Target, a bacterial SnoaL-like domain-containing protein: MVHITGSKDCGNSPKNLFAQDVAIALETGEIPTGMLSDDVVWHGRATGLIEGIAAVRQTMAKRPAVQSLVIDHAISHGKAAMANGIATLTDGTIRRFSHVFDFTSAKGNCVATITSYFVNRRREE

Starting minibinder, 67 residues: MKLRLEREGDVKALYILKNGVQKVLVVPADKGIYKTLKRELDILVKANPDYSKEDAKEIFDFVVENA

Folding the sequences together gives this model.
């Protein structure tokens, strides 16, 4: 249902592809088991500090539906990663996002912390 | 390289145009901008061969001048 255009930055890099998958999961609210640690910490400027996978999932359940995503780039180095892009919501709102995060280890297979920045443009009546 | 910084509420969008390719970094509009930007630029330079340490310095200096 959601139309996703992935980043060209990922190449053959599993960690960059995982960073992209994290951004997709955060924007769609469909978070695979094990992608985020049980004690993940998420800082959003609008939501404040969210601690724990259960709280993250509960917060995501309230989010508006996404029609499409464009991942501009998804890159990683060491334990650090980021992904930026644009989400188009089903109500026509355009959300530019940036997610900056750390993995639990340099293997890059599980996220420990997330900081997110959003710019939303809503149509005004 | 062409650079543009636009404030939108409590964040800023940094547009980086290099060799016809645009990248956008979103950073806080408060004192945390420099720590966040430095982290994002470090990742960019280390992960993307199209960007050098000199590019990162040019971008950082631009933000210092325009923030």
């Amino acid at each position: 249902m959601v139309h996703i255009t992935g980043s060209k930055d990922c190449g053959n890099s599993p960690k960059n592809l995982f960073a992209q998958d994290v951004a997709i999961a955060l924007e769609t609210g469909e978070i695979p088991t094990g992608m985020l640690s049980d004690d993940v910490v998420w800082h959003g400027r609008a939501t404040g500090l969210i601690e724990g996978i259960a709280a993250v999932r509960q917060t995501m359940a309230k989010r508006p539906a996404v029609q499409s995503l464009v991942i501009d780039h998804a890159i990683s180095h060491g334990k650090a990663a980021m992904a930026n892009g644009i989400a188009t919501l089903t109500d026509g709102t355009i959300r530019r996002f940036s997610h900056v995060f750390d993995f639990t280890s340099a293997k890059g297979n599980c996220v420990a912390t997330i900081t997110s920045y959003f710019v939303n443009r809503r149509r005004e009546e | 390289m062409k650079l543009r910084l636009e404030r939108e509420g409590d964040v800023k969008a940094l547009y980086i145009l290099k060799n016809g390719v645009q990248k956008v970094l979103v950073v806080p509009a408060d004192k945390g901008i420099y720590k966040t930007l430095k982290r994002e630029l470090d990742i960019l330079v280390k992960a993307n061969p199209d960007y050098s340490k000199e590019d990162a310095k040019e971008i950082f200096d631009f933000v210092v001048e325009n923030a």

The site lay mostly on the target's strands. The binder's third strand ran past the target's H73, M82, R96, S98 and Y117, while its first helix covered I75, H77, A80 to M82, V100 and Y117. Salt bridges reached the target's D9, R45 and D102. All structures and binding outcomes here came from computation, with no experimental data behind them.

Each step made one replacement in the working design, the best binder up to that point.

## Step 1: A47S

The binder's A47, in the first helix, rested against the target's I75. I'd call A47S a loss for predicted binding. The variant could not be placed reliably on the target. Serine is slightly larger and more polar than alanine, and probably fitted poorly beside the hydrophobic isoleucine.

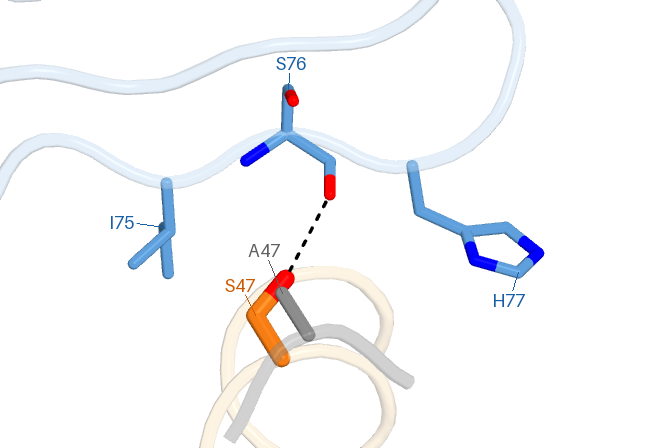
A47S near I75, S76 and H77, with the old side chain in gray, the new one in orange and target residues in blue. Throughout, dashed lines are the polar contacts of just the one model drawn; the text goes by what most predictions agree on, which may be fewer bonds.

## Step 2: D10Y

D10, in a binder loop, only grazed the target's R45. With D10Y, the target was predicted to be held more weakly, and no dependable pose emerged. So light a contact explains little, though a negative charge near the arginine may have helped.

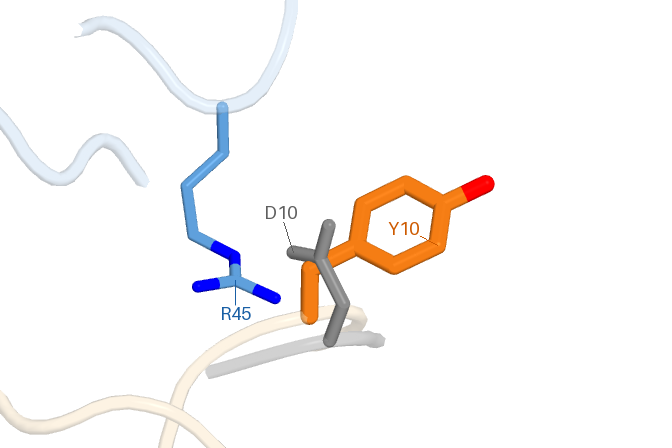
D10Y laid onto the earlier design's pose, beside the target's R45.

## Step 3: R39Q

From the first helix, the binder's R39 lay against the target's V100, hydrogen-bonded to the backbone of F101 and formed a salt bridge with D102. Introducing R39Q impaired predicted binding and left the binder's placement uncertain. Glutamine is shorter and uncharged, so it presumably could not replace the pairing with D102.

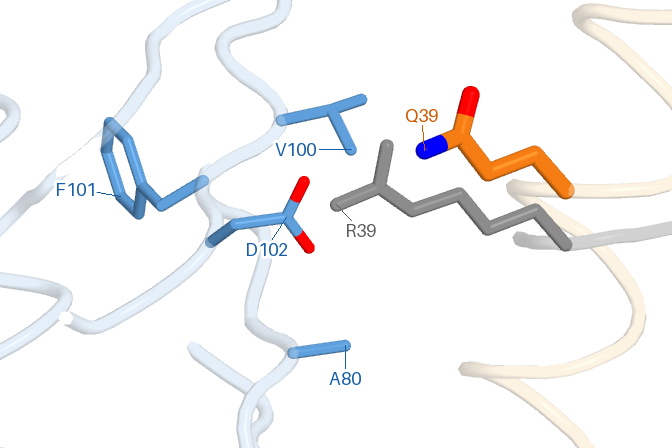
R39Q with the target's A80, V100, F101 and D102.

## Step 4: K23W

K23, on the binder's third strand, formed a salt bridge with the target's D9 and leaned on H73. The modelled complex bearing K23W was much tighter than the starting one, and this variant became the working design.

W23 gave up the salt bridge but packed against both H73 and I75. Backbone hydrogen bonds also appeared from the binder's Q22 to the target's H73 and from the binder's V26 to the target's S98. The broad indole ring likely covered this surface better than a flexible lysine, seating the strand closely enough for its backbone to bond.

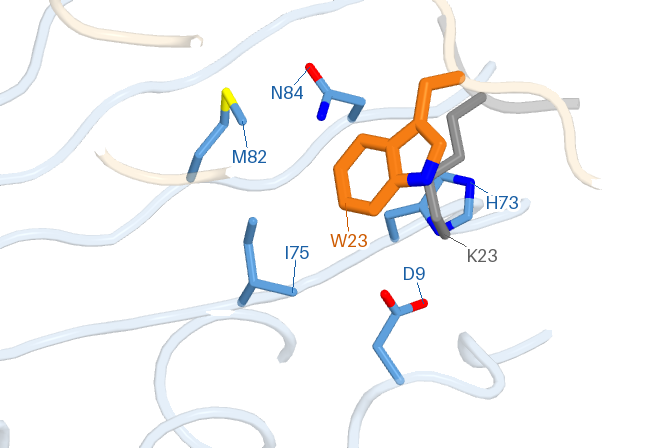
K23W among the target's D9, H73, I75, M82 and N84.

## Step 5: R39Y

In the working design, now carrying W23, R39 still contacted the target's V100 and paired with D102. I'd count R39Y as a large setback for predicted binding. No trustworthy pose was found. Tyrosine offers packing surface but, like glutamine, no positive charge, which again suggested that the bridge to D102 mattered.

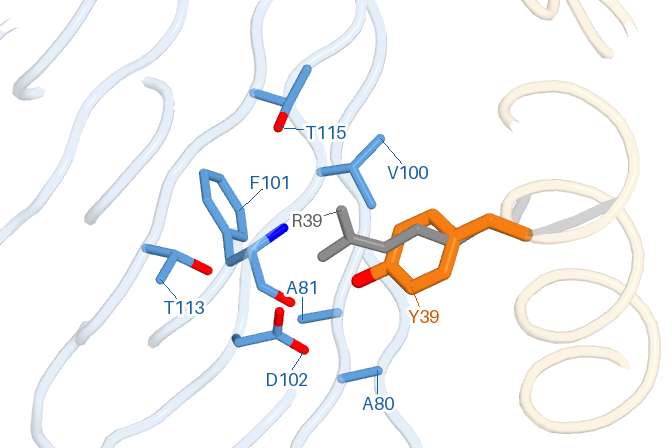
R39Y laid onto the earlier design's pose, with target residues including V100, F101 and D102.

## Step 6: L25E

L25, on the binder's third strand, packed against the target's M82. Had L25E been adopted, the predicted hold on the target would have been much weaker. The model could not settle on a bound arrangement. Trading a hydrophobic side chain for a carboxylate was probably costly next to methionine.

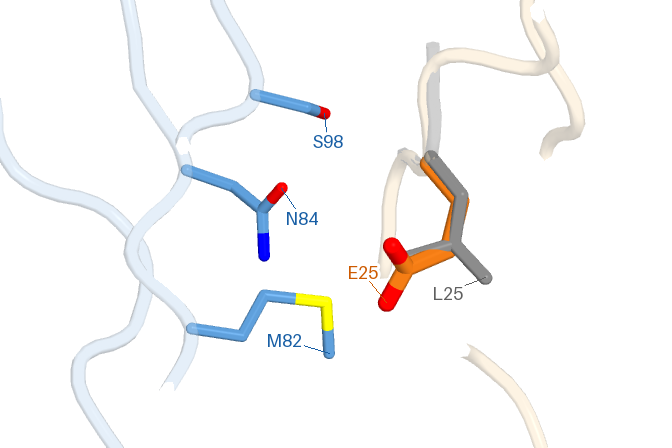
L25E laid onto the earlier design's pose, near the target's M82, N84 and S98.

## Step 7: D30Y

The binder's loop residue D30 formed a salt bridge with the target's R45. The replacement D30Y severely impaired predicted binding, leaving no reliable pose. The bulky, neutral ring could not make that bridge and may also have disturbed the loop.

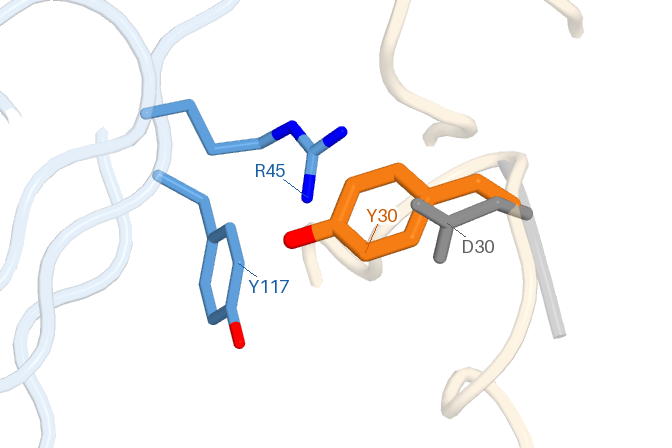
D30Y laid onto the earlier design's pose, with the target's R45 and Y117.

## Step 8: L44H

L44, in the binder's first helix, only brushed the target's I75 at this stage. The complex with L44H was expected to be much looser than with the working design, and its geometry was uncertain. That faint contact hardly accounts for the loss. A polar imidazole may have suited neither the hydrophobic surface nearby nor the binder's own packing.

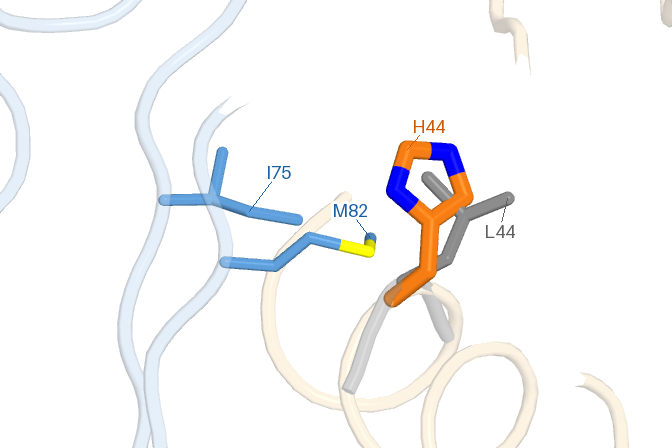
L44H laid onto the earlier design's pose, near the target's I75 and M82.

## Step 9: L25A

This step returned to the binder's L25, which lay against the target's M82. I'd call L25A a heavy loss for modelled binding. It too gave no convincing placement. Alanine adds no charge, so the two results together pointed to a need for hydrophobic bulk, whether to meet M82 or to support the binder's fold.

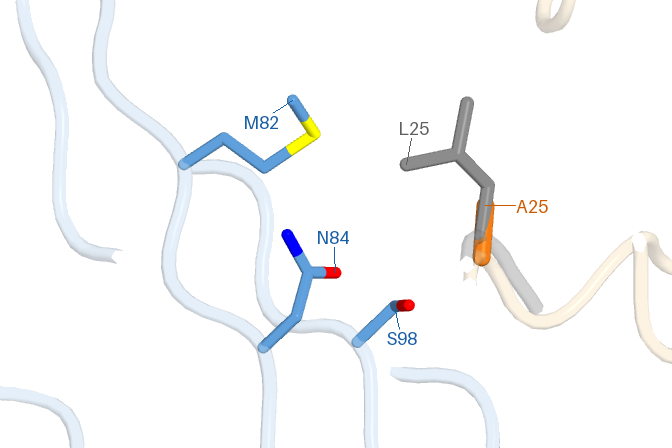
L25A laid onto the earlier design's pose, with the target's M82, N84 and S98.

## Step 10: A47P

The binder's A47 was still resting on the target's I75. With A47P in place, the target was predicted to be held far more weakly, and no firm pose resulted. Proline lacks the backbone NH used in helical hydrogen bonding, and its ring may have crowded a spot where even serine fitted poorly.

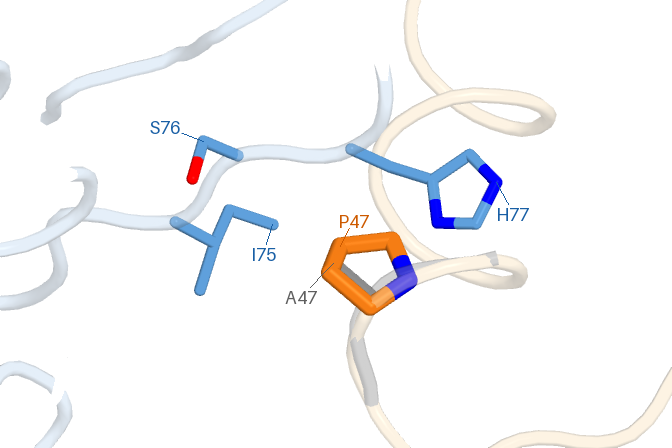
A47P laid onto the earlier design's pose, beside the target's I75, S76 and H77.

## Step 11: V24K

V24, on the binder's third strand, packed against the target's R96. Introducing V24K sharply reduced predicted binding, and the variant had no credible docked position. Lysine likely put a repelling charge beside the arginine, while removing a branched side chain well suited to a strand.

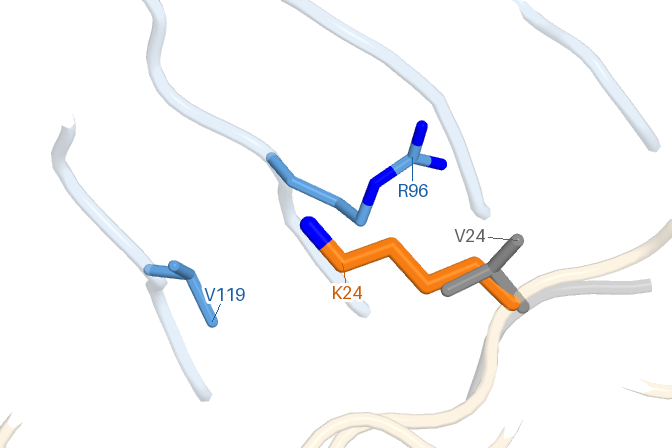
V24K laid onto the earlier design's pose, with the target's R96 and V119.

## Step 12: D30E

D30 was the binder's salt-bridge partner for the target's R45. The modelled complex bearing D30E was much looser than that of the working design. E30 made no lasting contact with the target, and the backbone hydrogen bond between the binder's V26 and the target's S98 disappeared. Since glutamate kept the charge and still fared badly, aspartate's shorter reach or its effect on loop shape seemed important.

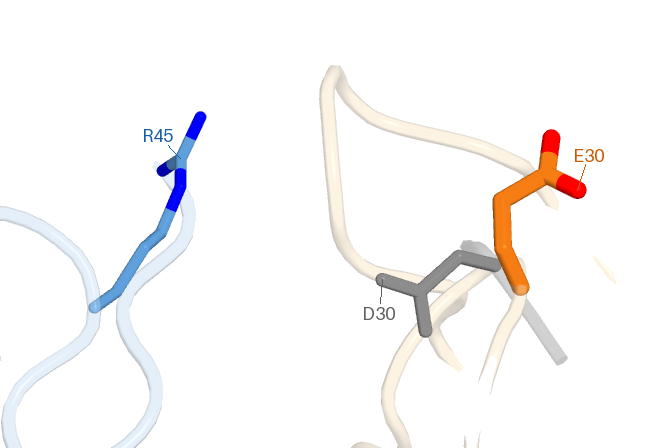
D30E beside the target's R45.

## Step 13: P28A

P28, on the binder's third strand, sat against the target's R45 and Y117. I'd rate P28A as much worse for predicted binding. A28 lost Y117 and scarcely reached R45. The binder's E40 gained a hydrogen bond to the target's S98, but V26 lost its backbone bond to that residue. Proline's ring probably supplied both packing and a backbone constraint that kept the strand aligned.

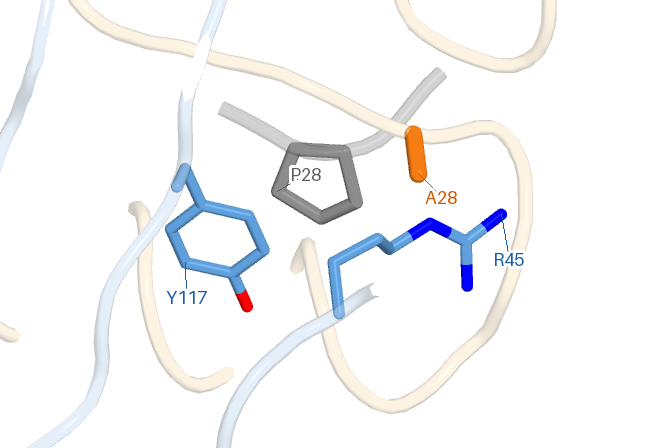
P28A with the target's R45 and Y117.

## Step 14: P28V

The same binder proline, touching the target's R45 and Y117, was next replaced with valine. Adopting P28V would have greatly weakened the computed hold on the target.

V28 kept both contacts, and the binder's Y15 gained one with the target's R96. However, the binder's V26 lost its packing on R96 and its backbone bond to S98, and the salt bridge from the binder's E8 to the target's R121 broke. Local packing was apparently not enough. Both replacements cost the S98 bond, consistent with proline setting the strand's shape.

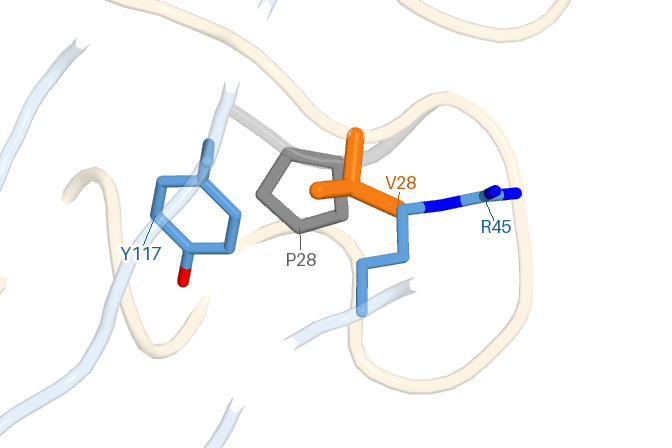
P28V with the target's R45 and Y117.

## Step 15: A47G

Here the binder's A47, whose methyl group met the target's I75, became glycine. A47G improved predicted binding and joined K23W in the working design.

G47 only skimmed the target's I75, S76 and H77, while the binder's D10 came to pack on R45. Glycine usually destabilizes a helix, but removing the side chain may have let this one settle more comfortably against the target. That reading also fitted the losses with the larger serine and proline.

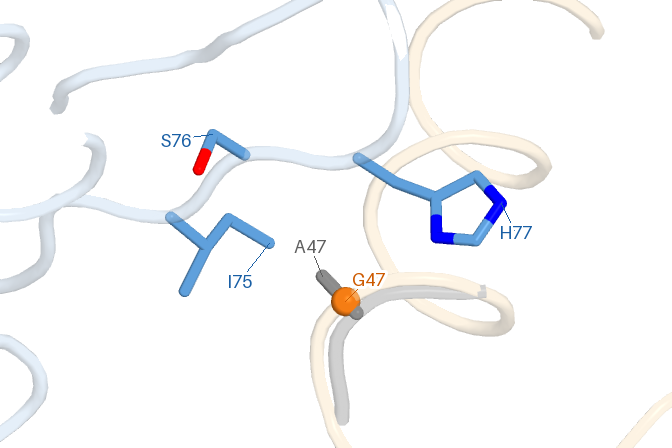
A47G beside the target's I75, S76 and H77.

## Step 16: E40Y

E40, in the binder's first helix, lay against the target's M82 and V100. The complex bearing E40Y was predicted to be tighter than with the working design, and the replacement was kept.

Y40 packed on M82, S98 and V100. The binder's L44 gained contact with M82 as L25 lost it, and the binder's V11 left Y117. An aromatic ring probably suited this largely nonpolar patch better than a carboxylate did.

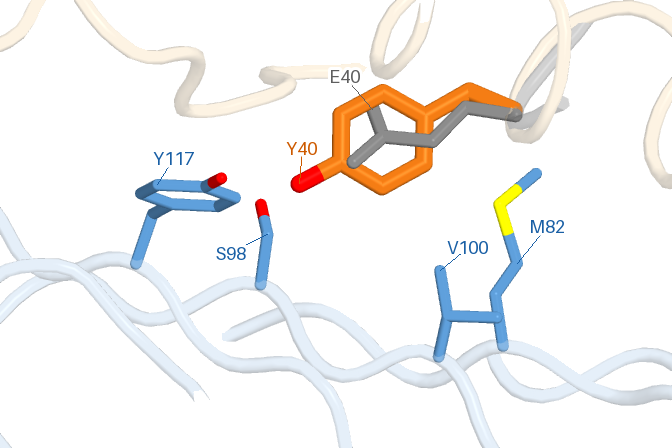
E40Y among the target's M82, S98, V100 and Y117.

## The resulting design

The best design overall was K23W/E40Y/A47G. It had a confidently modelled interface and was predicted to bind far better than the starting minibinder.

Final sequence: MKLRLEREGDVKALYILKNGVQWVLVVPADKGIYKTLKRYLDILVKGNPDYSKEDAKEIFDFVVENA

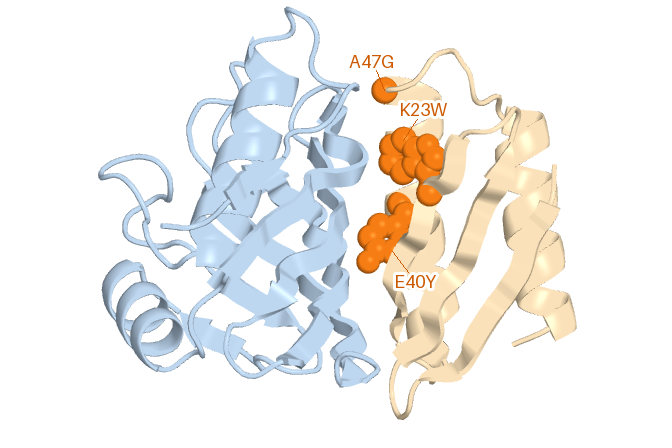
The whole final complex, with the target in pale blue, the binder in pale orange and side chains that differ from the start as orange spheres.

## What this target wants

The predictions favored aromatic cover on the target's strands: tryptophan at binder position 23 over H73, I75 and M82, and tyrosine at 40 over M82, S98 and V100. The binder's I43 and L44 added hydrophobic packing there. Position 47 did best with glycine. Leucine at 25 beat glutamate and alanine, although it no longer touched M82 in the final model.

They also favored a closely seated third strand, with backbone hydrogen bonds from the binder's Q22 and V26 to the target's H73 and S98. V24 packed on the target's R96, and P28 beside Y117 appeared to maintain the alignment. Among the charges, the models preferred arginine at 39 for the target's D102 and specifically aspartate at 30 for R45, whereas the bridge to D9 was dispensable.

The predictions argued against lysine beside the target's R96, charged or polar replacements at binder positions 25 and 44, tyrosine at 10, serine or proline at 47, and even mild-looking changes at 28 and 30.